Editing a minibinder against a bacterial flavin reductase like domain-containing protein

The starting design is a helical minibinder of 83 residues: MPEERKTPKYKKLYRIAKRLLRKLIRKEFKDPEDRRIARKAARNIAAFAALYVKESEIDEFVKNPEVKKLLKRQVRRGRRRKK

Its target is a bacterial flavin reductase like domain-containing protein: MDNATKTPRRIFLGQALNGSALAWAMGGALVGTVSAQRAELPRRRLAEPGPMLPPVPAIFMTVNGRPGDPEEISVTWTFVVNGEPPQIGVAVGDEHIARDLVAMHQEFVLNVPTAGLVHPFDVVDMNSSRVADKFAMAGLSLGTAAVVDAPTINESPIQLECRVLHTLRVPPERTIYVAEVVATSVHEGICDEAGRLNVEAARFFGMTAGSGEFYTLGRKVGHIGQSVGRSDIRY

The predicted pose of the binder on its target:
Amino acid sequence: MDNATKTPRRIFLGQALNGSALAWAMGGALVGTVSAQRAELPRRRLAEPGPMLPPVPAIFMTVNGRPGDPEEISVTWTFVVNGEPPQIGVAVGDEHIARDLVAMHQEFVLNVPTAGLVHPFDVVDMNSSRVADKFAMAGLSLGTAAVVDAPTINESPIQLECRVLHTLRVPPERTIYVAEVVATSVHEGICDEAGRLNVEAARFFGMTAGSGEFYTLGRKVGHIGQSVGRSDIRY
Amino acid sequence: MPEERKTPKYKKLYRIAKRLLRKLIRKEFKDPEDRRIARKAARNIAAFAALYVKESEIDEFVKNPEVKKLLKRQVRRGRRRKK
């Protein structure tokens, strides 16, 4: 096995869990200046600009179909707009029928998947044209929203029921819907009794703009408010 | 903007659908504010019809009871919203 970094401590210590930590431990002085390492890294400007946001939510959007027709499912670029009042934004392709269905119905559901749904997620993304019954193609089952007139995905542990507030056209090919979340529903056990989300149990995953990959969330690295001694903020 | 929204075919179908929806709105809503809200909603419905509904089927599309339900739902939402 070739190693790109020579870790002399294969012959030194039993800190086998982390060859990089071994280099830090044996390097002494440089380990003590951890904060400087990021400020001094060389930077390169890429030839092409891009929206490289590694943590992008992986979200199914569901909306009613045209009158008399089946419901529609799409994947969207999704972002939080406001915590209180609860508001989100979705960017939908102008040529996707879901854009026009949301414009007509003004209500939809955002369904937050977990890692077991990565393949269904990719099936929906790759078949985002005007194809009937993507639910069956993806092996997903329909549910009914509690407040809005729109379908849900039973397999998704979090459902955000949304009503459109603002529509923004973004030339050349996108429309952004800013929407109010009017109801939030979760599978039993995904939240505690106070409604705090149990992220570790759920295995949510994100999409990496810039690499085209899906990753689950890693280990917890902190909490909102830690710099001021608060642990009660959850948005 | 999609080029389809600029064609003479789209504009014709939009006008037809909007005219039919306005007729439905006059029949189903009597309050002027309800009619105003419904006409705003009808623009999105007419736009959908112009893109996805054949000219020969637009009358049947507008007459679908789900369209009336959709208009009524959006009027109720519009009356509850802060102006």

Binder helix 3 lies against the target helix that carries I97, D100 and M104. Binder helix 5 runs from target P67, past H105 and E107, to the strand bearing R163, while helix 1 adds a salt bridge to target D100. Nothing here is measured: all structures and effects on binding are a model's predictions. Each mutant is made from and compared with the current lead, the best design up to that point.

1. Q: What do E4Q and F48N do together? Binder E4, in helix 1, has no lasting contact with the target, while F48, in helix 3, nestles among target R66, I97, D100, L101 and M104. A: The mutant ranks far lower, and the starting design remains the current lead. The model cannot place the mutant reliably, so no new contacts can be read. A small polar asparagine probably cannot replace the ring on this largely hydrophobic patch, although the edits are not tested separately.

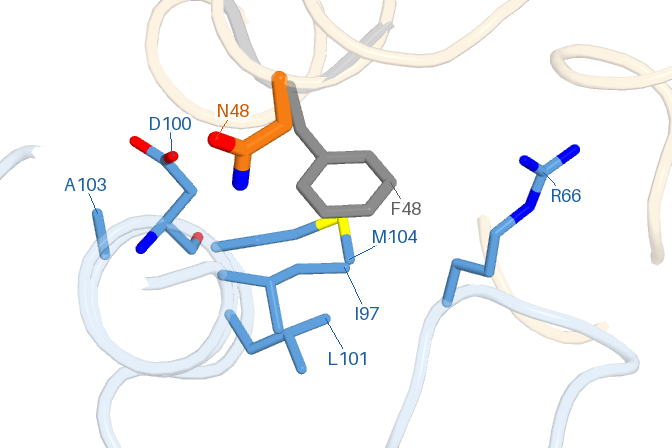
F48N, overlaid on the earlier pose, with the old side chain gray, the new one orange, and target R66, I97, D100, L101, A103 and M104 blue. The close-ups each come from a single predicted structure, whose polar contacts are dashed; the description keeps to bonds found in a majority of the models.

2. Q: How do L70K and R77M, both in helix 5, fare? Binder L70 rests on target M104 and H105. Binder R77 hydrogen-bonds to the backbone of target Q106 and V164 and lies against the similarly charged R163. A: The ranking is about level, and neither edit is kept. K70 hydrogen-bonds to target H105 and forms a salt bridge with D149 but leaves M104. M77 touches target E107 and R163, and binder V67 loses target P67. The gains and losses may cancel.

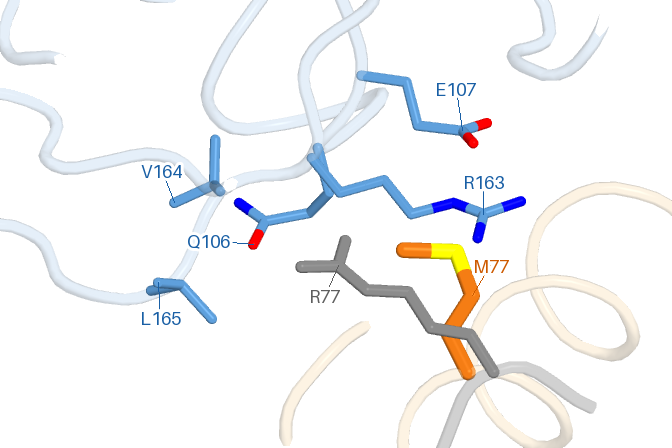
R77M beside target Q106, E107, R163, V164 and L165.

3. Q: What follows from the loop edits M1K and N64H? Binder M1 has no regular partner, and N64 touches target P67. A: The modelled interaction gets stronger, and both edits enter the current lead. K1 hydrogen-bonds through its backbone to target E95, and H64 covers target G68 as well as P67. Binder R73 gains contacts with target H105 and E107, while R77 loses its bond to target Q106. Broader coverage may explain the gain, but neither edit can take sole credit.

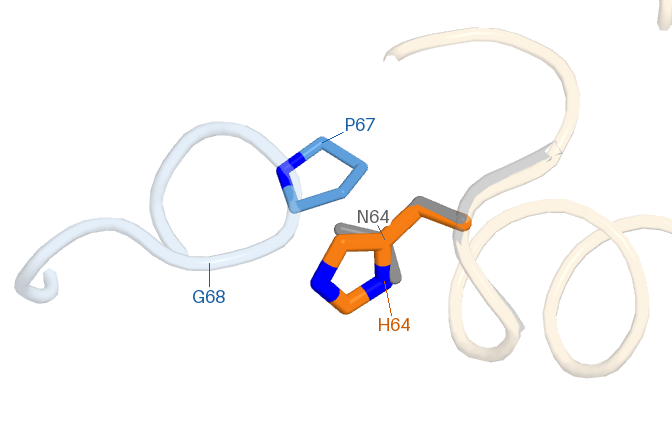
N64H beside target P67 and G68.

4. Q: What does R77N do alone? In the current lead, binder R77 sits against target R163, putting positive charges side by side. A: This mutant ranks higher and becomes the current lead. N77 still touches target R163 and adds a hydrogen bond to E107, while binder Q74 regains a bond to the backbone of target M104. The likely benefit is relief from repulsion combined with a well-placed polar group.

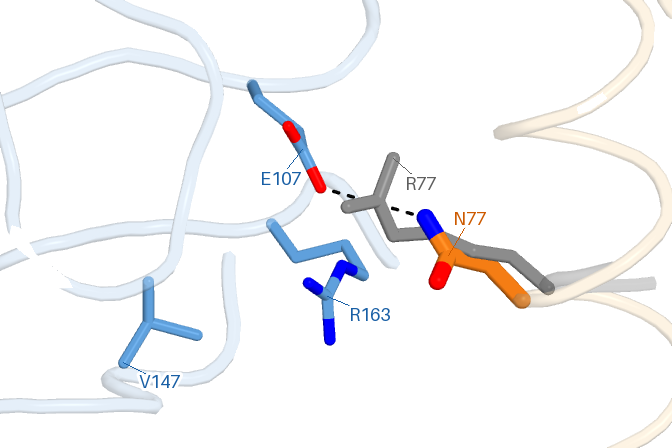
R77N with target E107, V147 and R163.

5. Q: How does the design respond to I45V and L70I? Binder I45, in helix 3, touches target M104, and L70 touches target M104 and H105. A: The pair strengthens the modelled interaction and is carried forward. V45 and I70 have the same partners as their predecessors, so the contacts do not explain the gain. A better fit around the methionine is possible, from either edit or both.

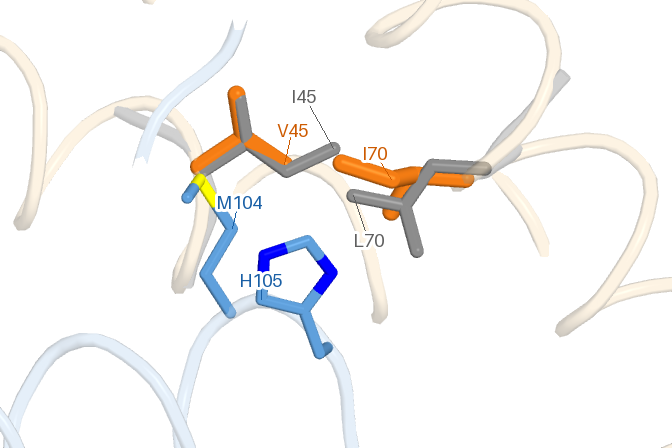
L70I and I45V with target M104 and H105.

6. Q: What happens with Q74H? Binder Q74, in helix 5, hydrogen-bonds to the backbone of target M104 and leans on Q106. A: The mutant ranks lower, so glutamine stays. H74 keeps the contact with target Q106 but loses the hydrogen bond. A rigid ring probably cannot direct its polar group to the spot that the flexible amide reaches.

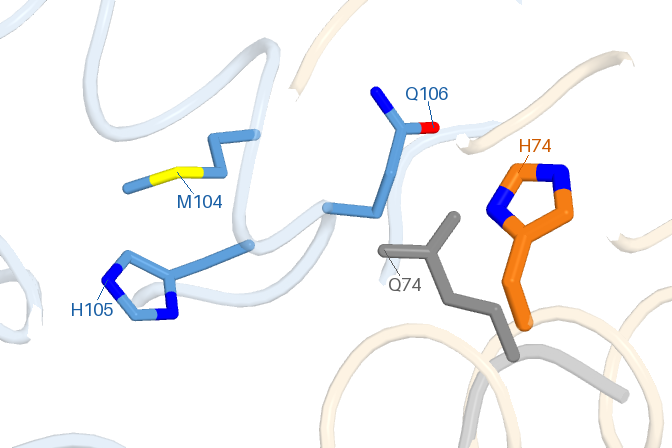
Q74H near target M104, H105 and Q106.

7. Q: Where do P2A and N77H leave the design? Binder P2, in helix 1, touches target D94, and N77 hydrogen-bonds to target E107 while touching R163. A: The modelled interaction is essentially unchanged, and the current lead stands. A2 has no steady partner, H77 touches and hydrogen-bonds to target R163, and binder R80 is no longer close to that arginine. Histidine may be an acceptable polar substitute, though the edits could offset each other.

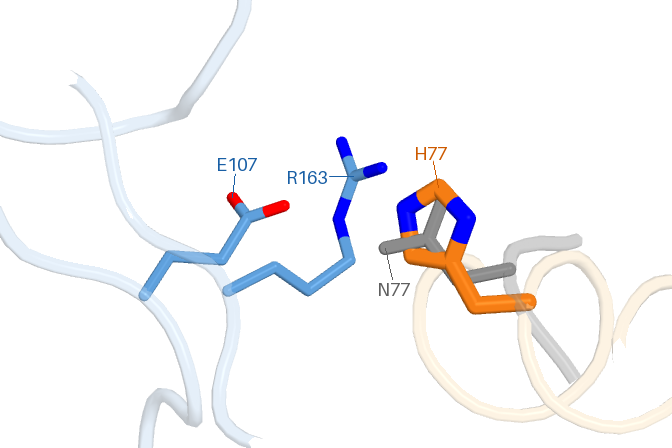
N77H with target E107 and R163.

8. Q: What is the effect of N77K, which replaces the binder amide contacting target E107 and R163 with lysine? A: The modelled interaction gets much weaker, and the edit is dropped. K77 bonds to the backbone of target V164 instead of to E107, and binder R73 no longer lies snugly against target D149. Losing the amide's bond while returning a long, positive side chain to the neighbourhood of target R163 is the likely cost.

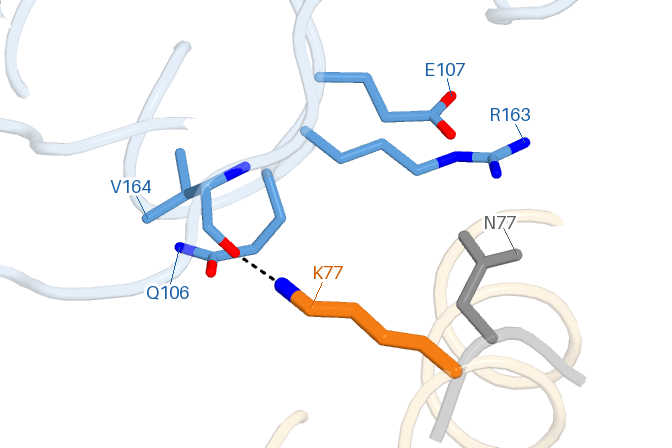
N77K among target Q106, E107, R163 and V164.

9. Q: What if I70L and N77R restore the starting residues at these positions? Binder I70 rests on target M104 and H105, and N77 contacts target E107 and R163. A: The result ranks far below the current lead and is set aside. L70 only grazes its partners, R77 meets target R163 without bonding to E107, and binder K1 loses its bond to target E95. Looser packing and the restored charge may both contribute.

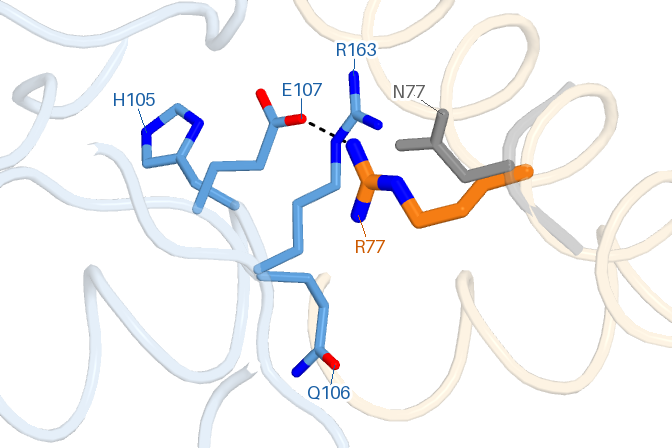
N77R near target H105, Q106, E107 and R163.

10. Q: How does R73Q fare? Binder R73, in helix 5, forms salt bridges with target E107 and D149 and hydrogen-bonds to the backbone of H105. A: This edit greatly weakens the modelled interaction, so arginine stays. Q73 finds no lasting contact, the binder shifts on the target, and its K1 loses the bond to target E95. The arginine appears to anchor the pose, using a charge and reach that glutamine lacks.

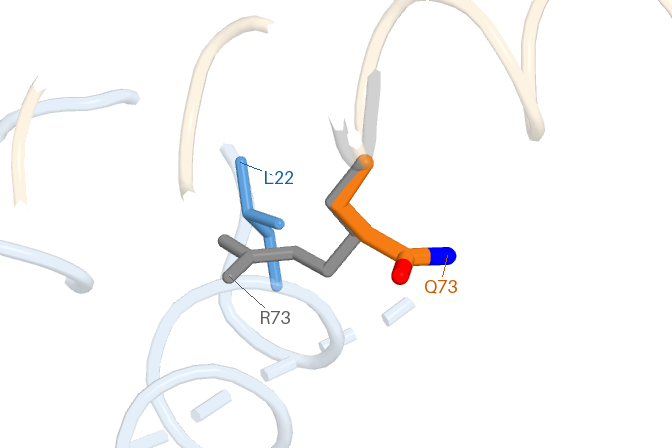
R73Q, with the old binder overlaid on the new pose and target L22 drawn.

11. Q: What comes of V45Y with R80D? Binder V45 touches target M104, and R80, in helix 5, lies near the positive charge of target R163. A: The mutant ranks lower and is not kept. Y45 reaches target P67 as well as M104, but binder I70 loses that methionine, and D80 has no steady partner. The bulky tyrosine may crowd out the isoleucine, although an effect of the charge reversal cannot be excluded.

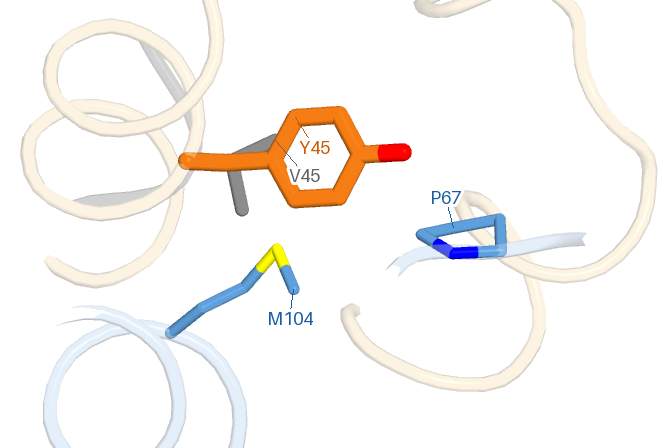
V45Y with target P67 and M104.

12. Q: What does E66A do? Binder E66, in helix 5, lies against target P67. A: The ranking holds about steady, and the current lead keeps its glutamate. A66 also touches the target proline, which suggests that this contact needs neither a negative charge nor a long side chain.

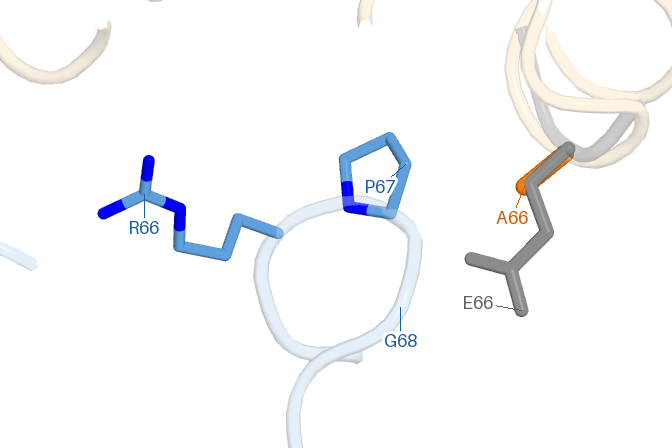
E66A beside target R66, P67 and G68.

13. Q: How do Y52E and N77R act together? Binder Y52, in helix 3, lies on target I97 and D100, hydrogen-bonds to D100, and bonds through its own backbone to target R66. Binder N77 contacts target E107 and R163. A: A much weaker modelled interaction rules the pair out. E52 gains a salt bridge with target R130 but puts negative charge beside D100, and R77 trades target E107 for the V164 backbone. Binder E4 pairs with target R99, but binder R5 loses its salt bridge, and K1 and Q74 lose hydrogen bonds. Repulsion at both edited sites is plausible.

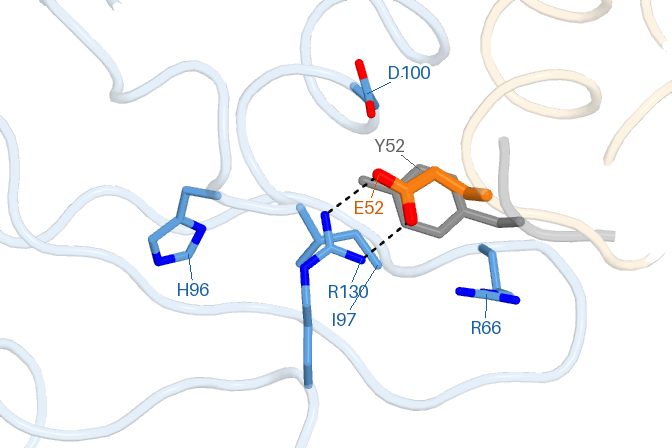
Y52E among target R66, H96, I97, D100 and R130.

14. Q: What about K1M with N77R? Binder K1 touches target E95 and bonds to it through the binder backbone, while N77 contacts target E107 and R163. A: The mutant ranks lower, leaving the current lead in place. M1 keeps the lysine's contacts. R77 touches target R163 and bonds to the V164 backbone, but the E107 bond goes. Binder R81 loses its own bond to target V164, and binder R73 its packing against target D149. This points toward position 77 without isolating it.

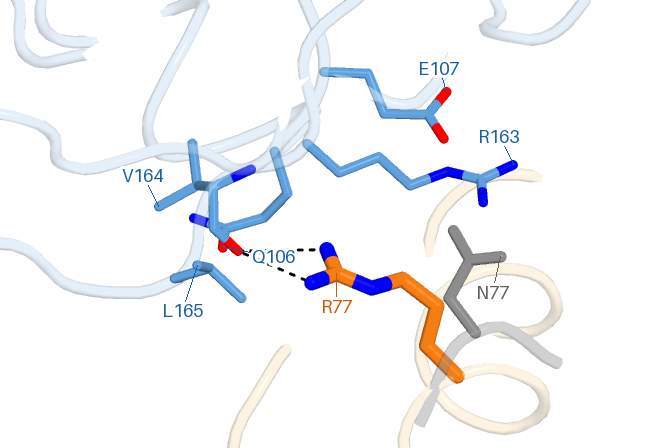
N77R with target Q106, E107, R163, V164 and L165.

15. Q: What results from F48H and V67S? Binder F48 sits among target R66, I97, D100, L101 and M104, while V67, in helix 5, just brushes target P67. A: The modelled interaction gets far weaker, and both edits are discarded. H48 loses target I97 but keeps the other partners, and S67 still skims the proline. Binder I70 gains target P67, and R73 adds a bond to target H105. A smaller, more polar ring probably suits the hydrophobic patch poorly, though the serine may also matter.

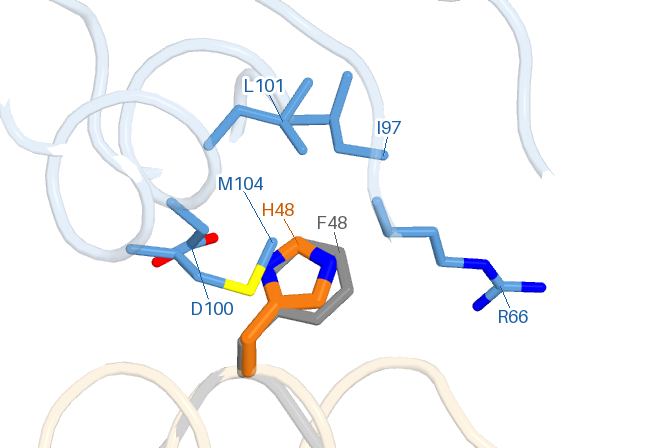
F48H among target R66, I97, D100, L101 and M104.

16. Q: Where do N44T and E66D rank? Binder N44, in helix 3, touches target A103 and hydrogen-bonds to its backbone, and E66 touches target P67. A: They rank far lower, and neither is retained. T44 and D66 preserve those contacts, and binder R73 adds a hydrogen bond to target H105. The contacts leave the drop unexplained, and either edit could be responsible.

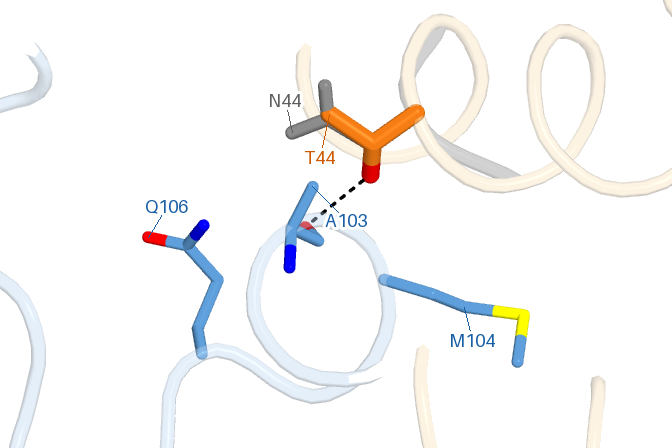
N44T near target A103, M104 and Q106.

17. Q: What do R5N and F48Y bring? Binder R5, in helix 1, forms a salt bridge with target D100 near the positive R99 and R169. Binder F48 occupies the patch around target I97, L101 and M104. A: The modelled interaction gets weaker, so the current lead is unchanged. N5 has no lasting contact, Y48 loses target I97, and binder K1 and Y52 lose their backbone hydrogen bonds. The missing salt bridge, a ring displaced by its added hydroxyl, or both could account for this.

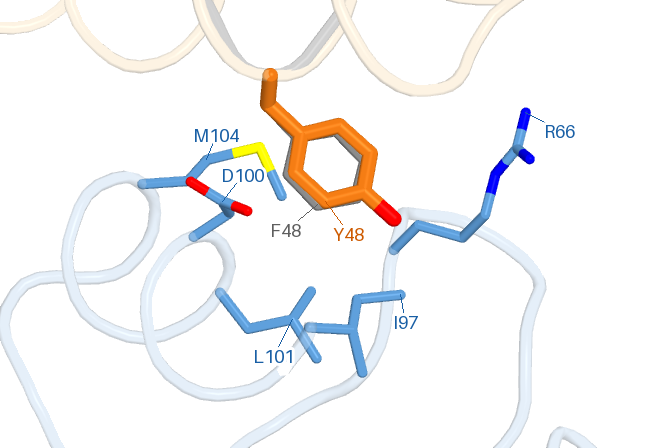
F48Y among target R66, I97, D100, L101 and M104.

The best design overall is mutant 5, which carries M1K, I45V, N64H, L70I and R77N. It ranks far higher than the start, and its interface is predicted with confidence.

Its sequence is: KPEERKTPKYKKLYRIAKRLLRKLIRKEFKDPEDRRIARKAARNVAAFAALYVKESEIDEFVKHPEVKKILKRQVRNGRRRKK

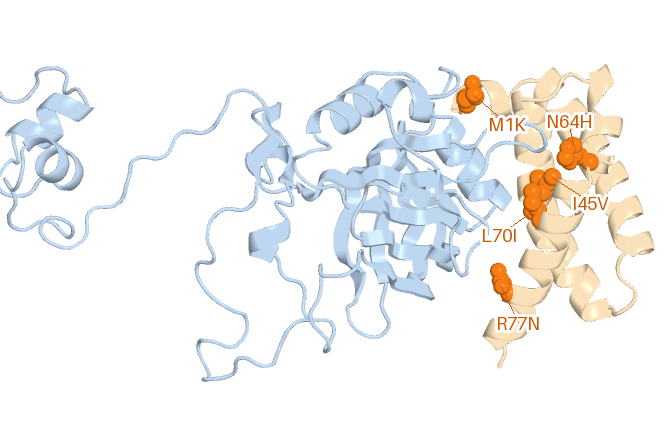
The whole final complex, with the target pale blue, the binder pale orange, and side chains that differ from the start as orange spheres.

What does this target want from a binder? On helix 3, the predictions favor phenylalanine at 48 against target I97, L101 and M104, and tyrosine at 52 bonding to target D100. Binder V45 and I70, favored as a pair, supply branched hydrophobic side chains around target M104. Mutants with a more polar residue at binder position 48, an acid at 52 or a bulky ring at 45 all rank lower, although each carries a second edit.

On helix 5, the predictions favor arginine at 73 to bridge target E107 and D149, glutamine at 74 to reach the target M104 backbone, and a neutral hydrogen-bonding residue at 77, namely asparagine or perhaps histidine. Charge preference is local: a positive side chain suits binder position 73, yet lysine and arginine are best avoided a turn later at 77, beside target R163.

At the edges, the predictions favor binder K1 and H64 together and tolerate alanine at 66. They disfavor N44T combined with E66D, so even conservative edits that preserve contacts need checking.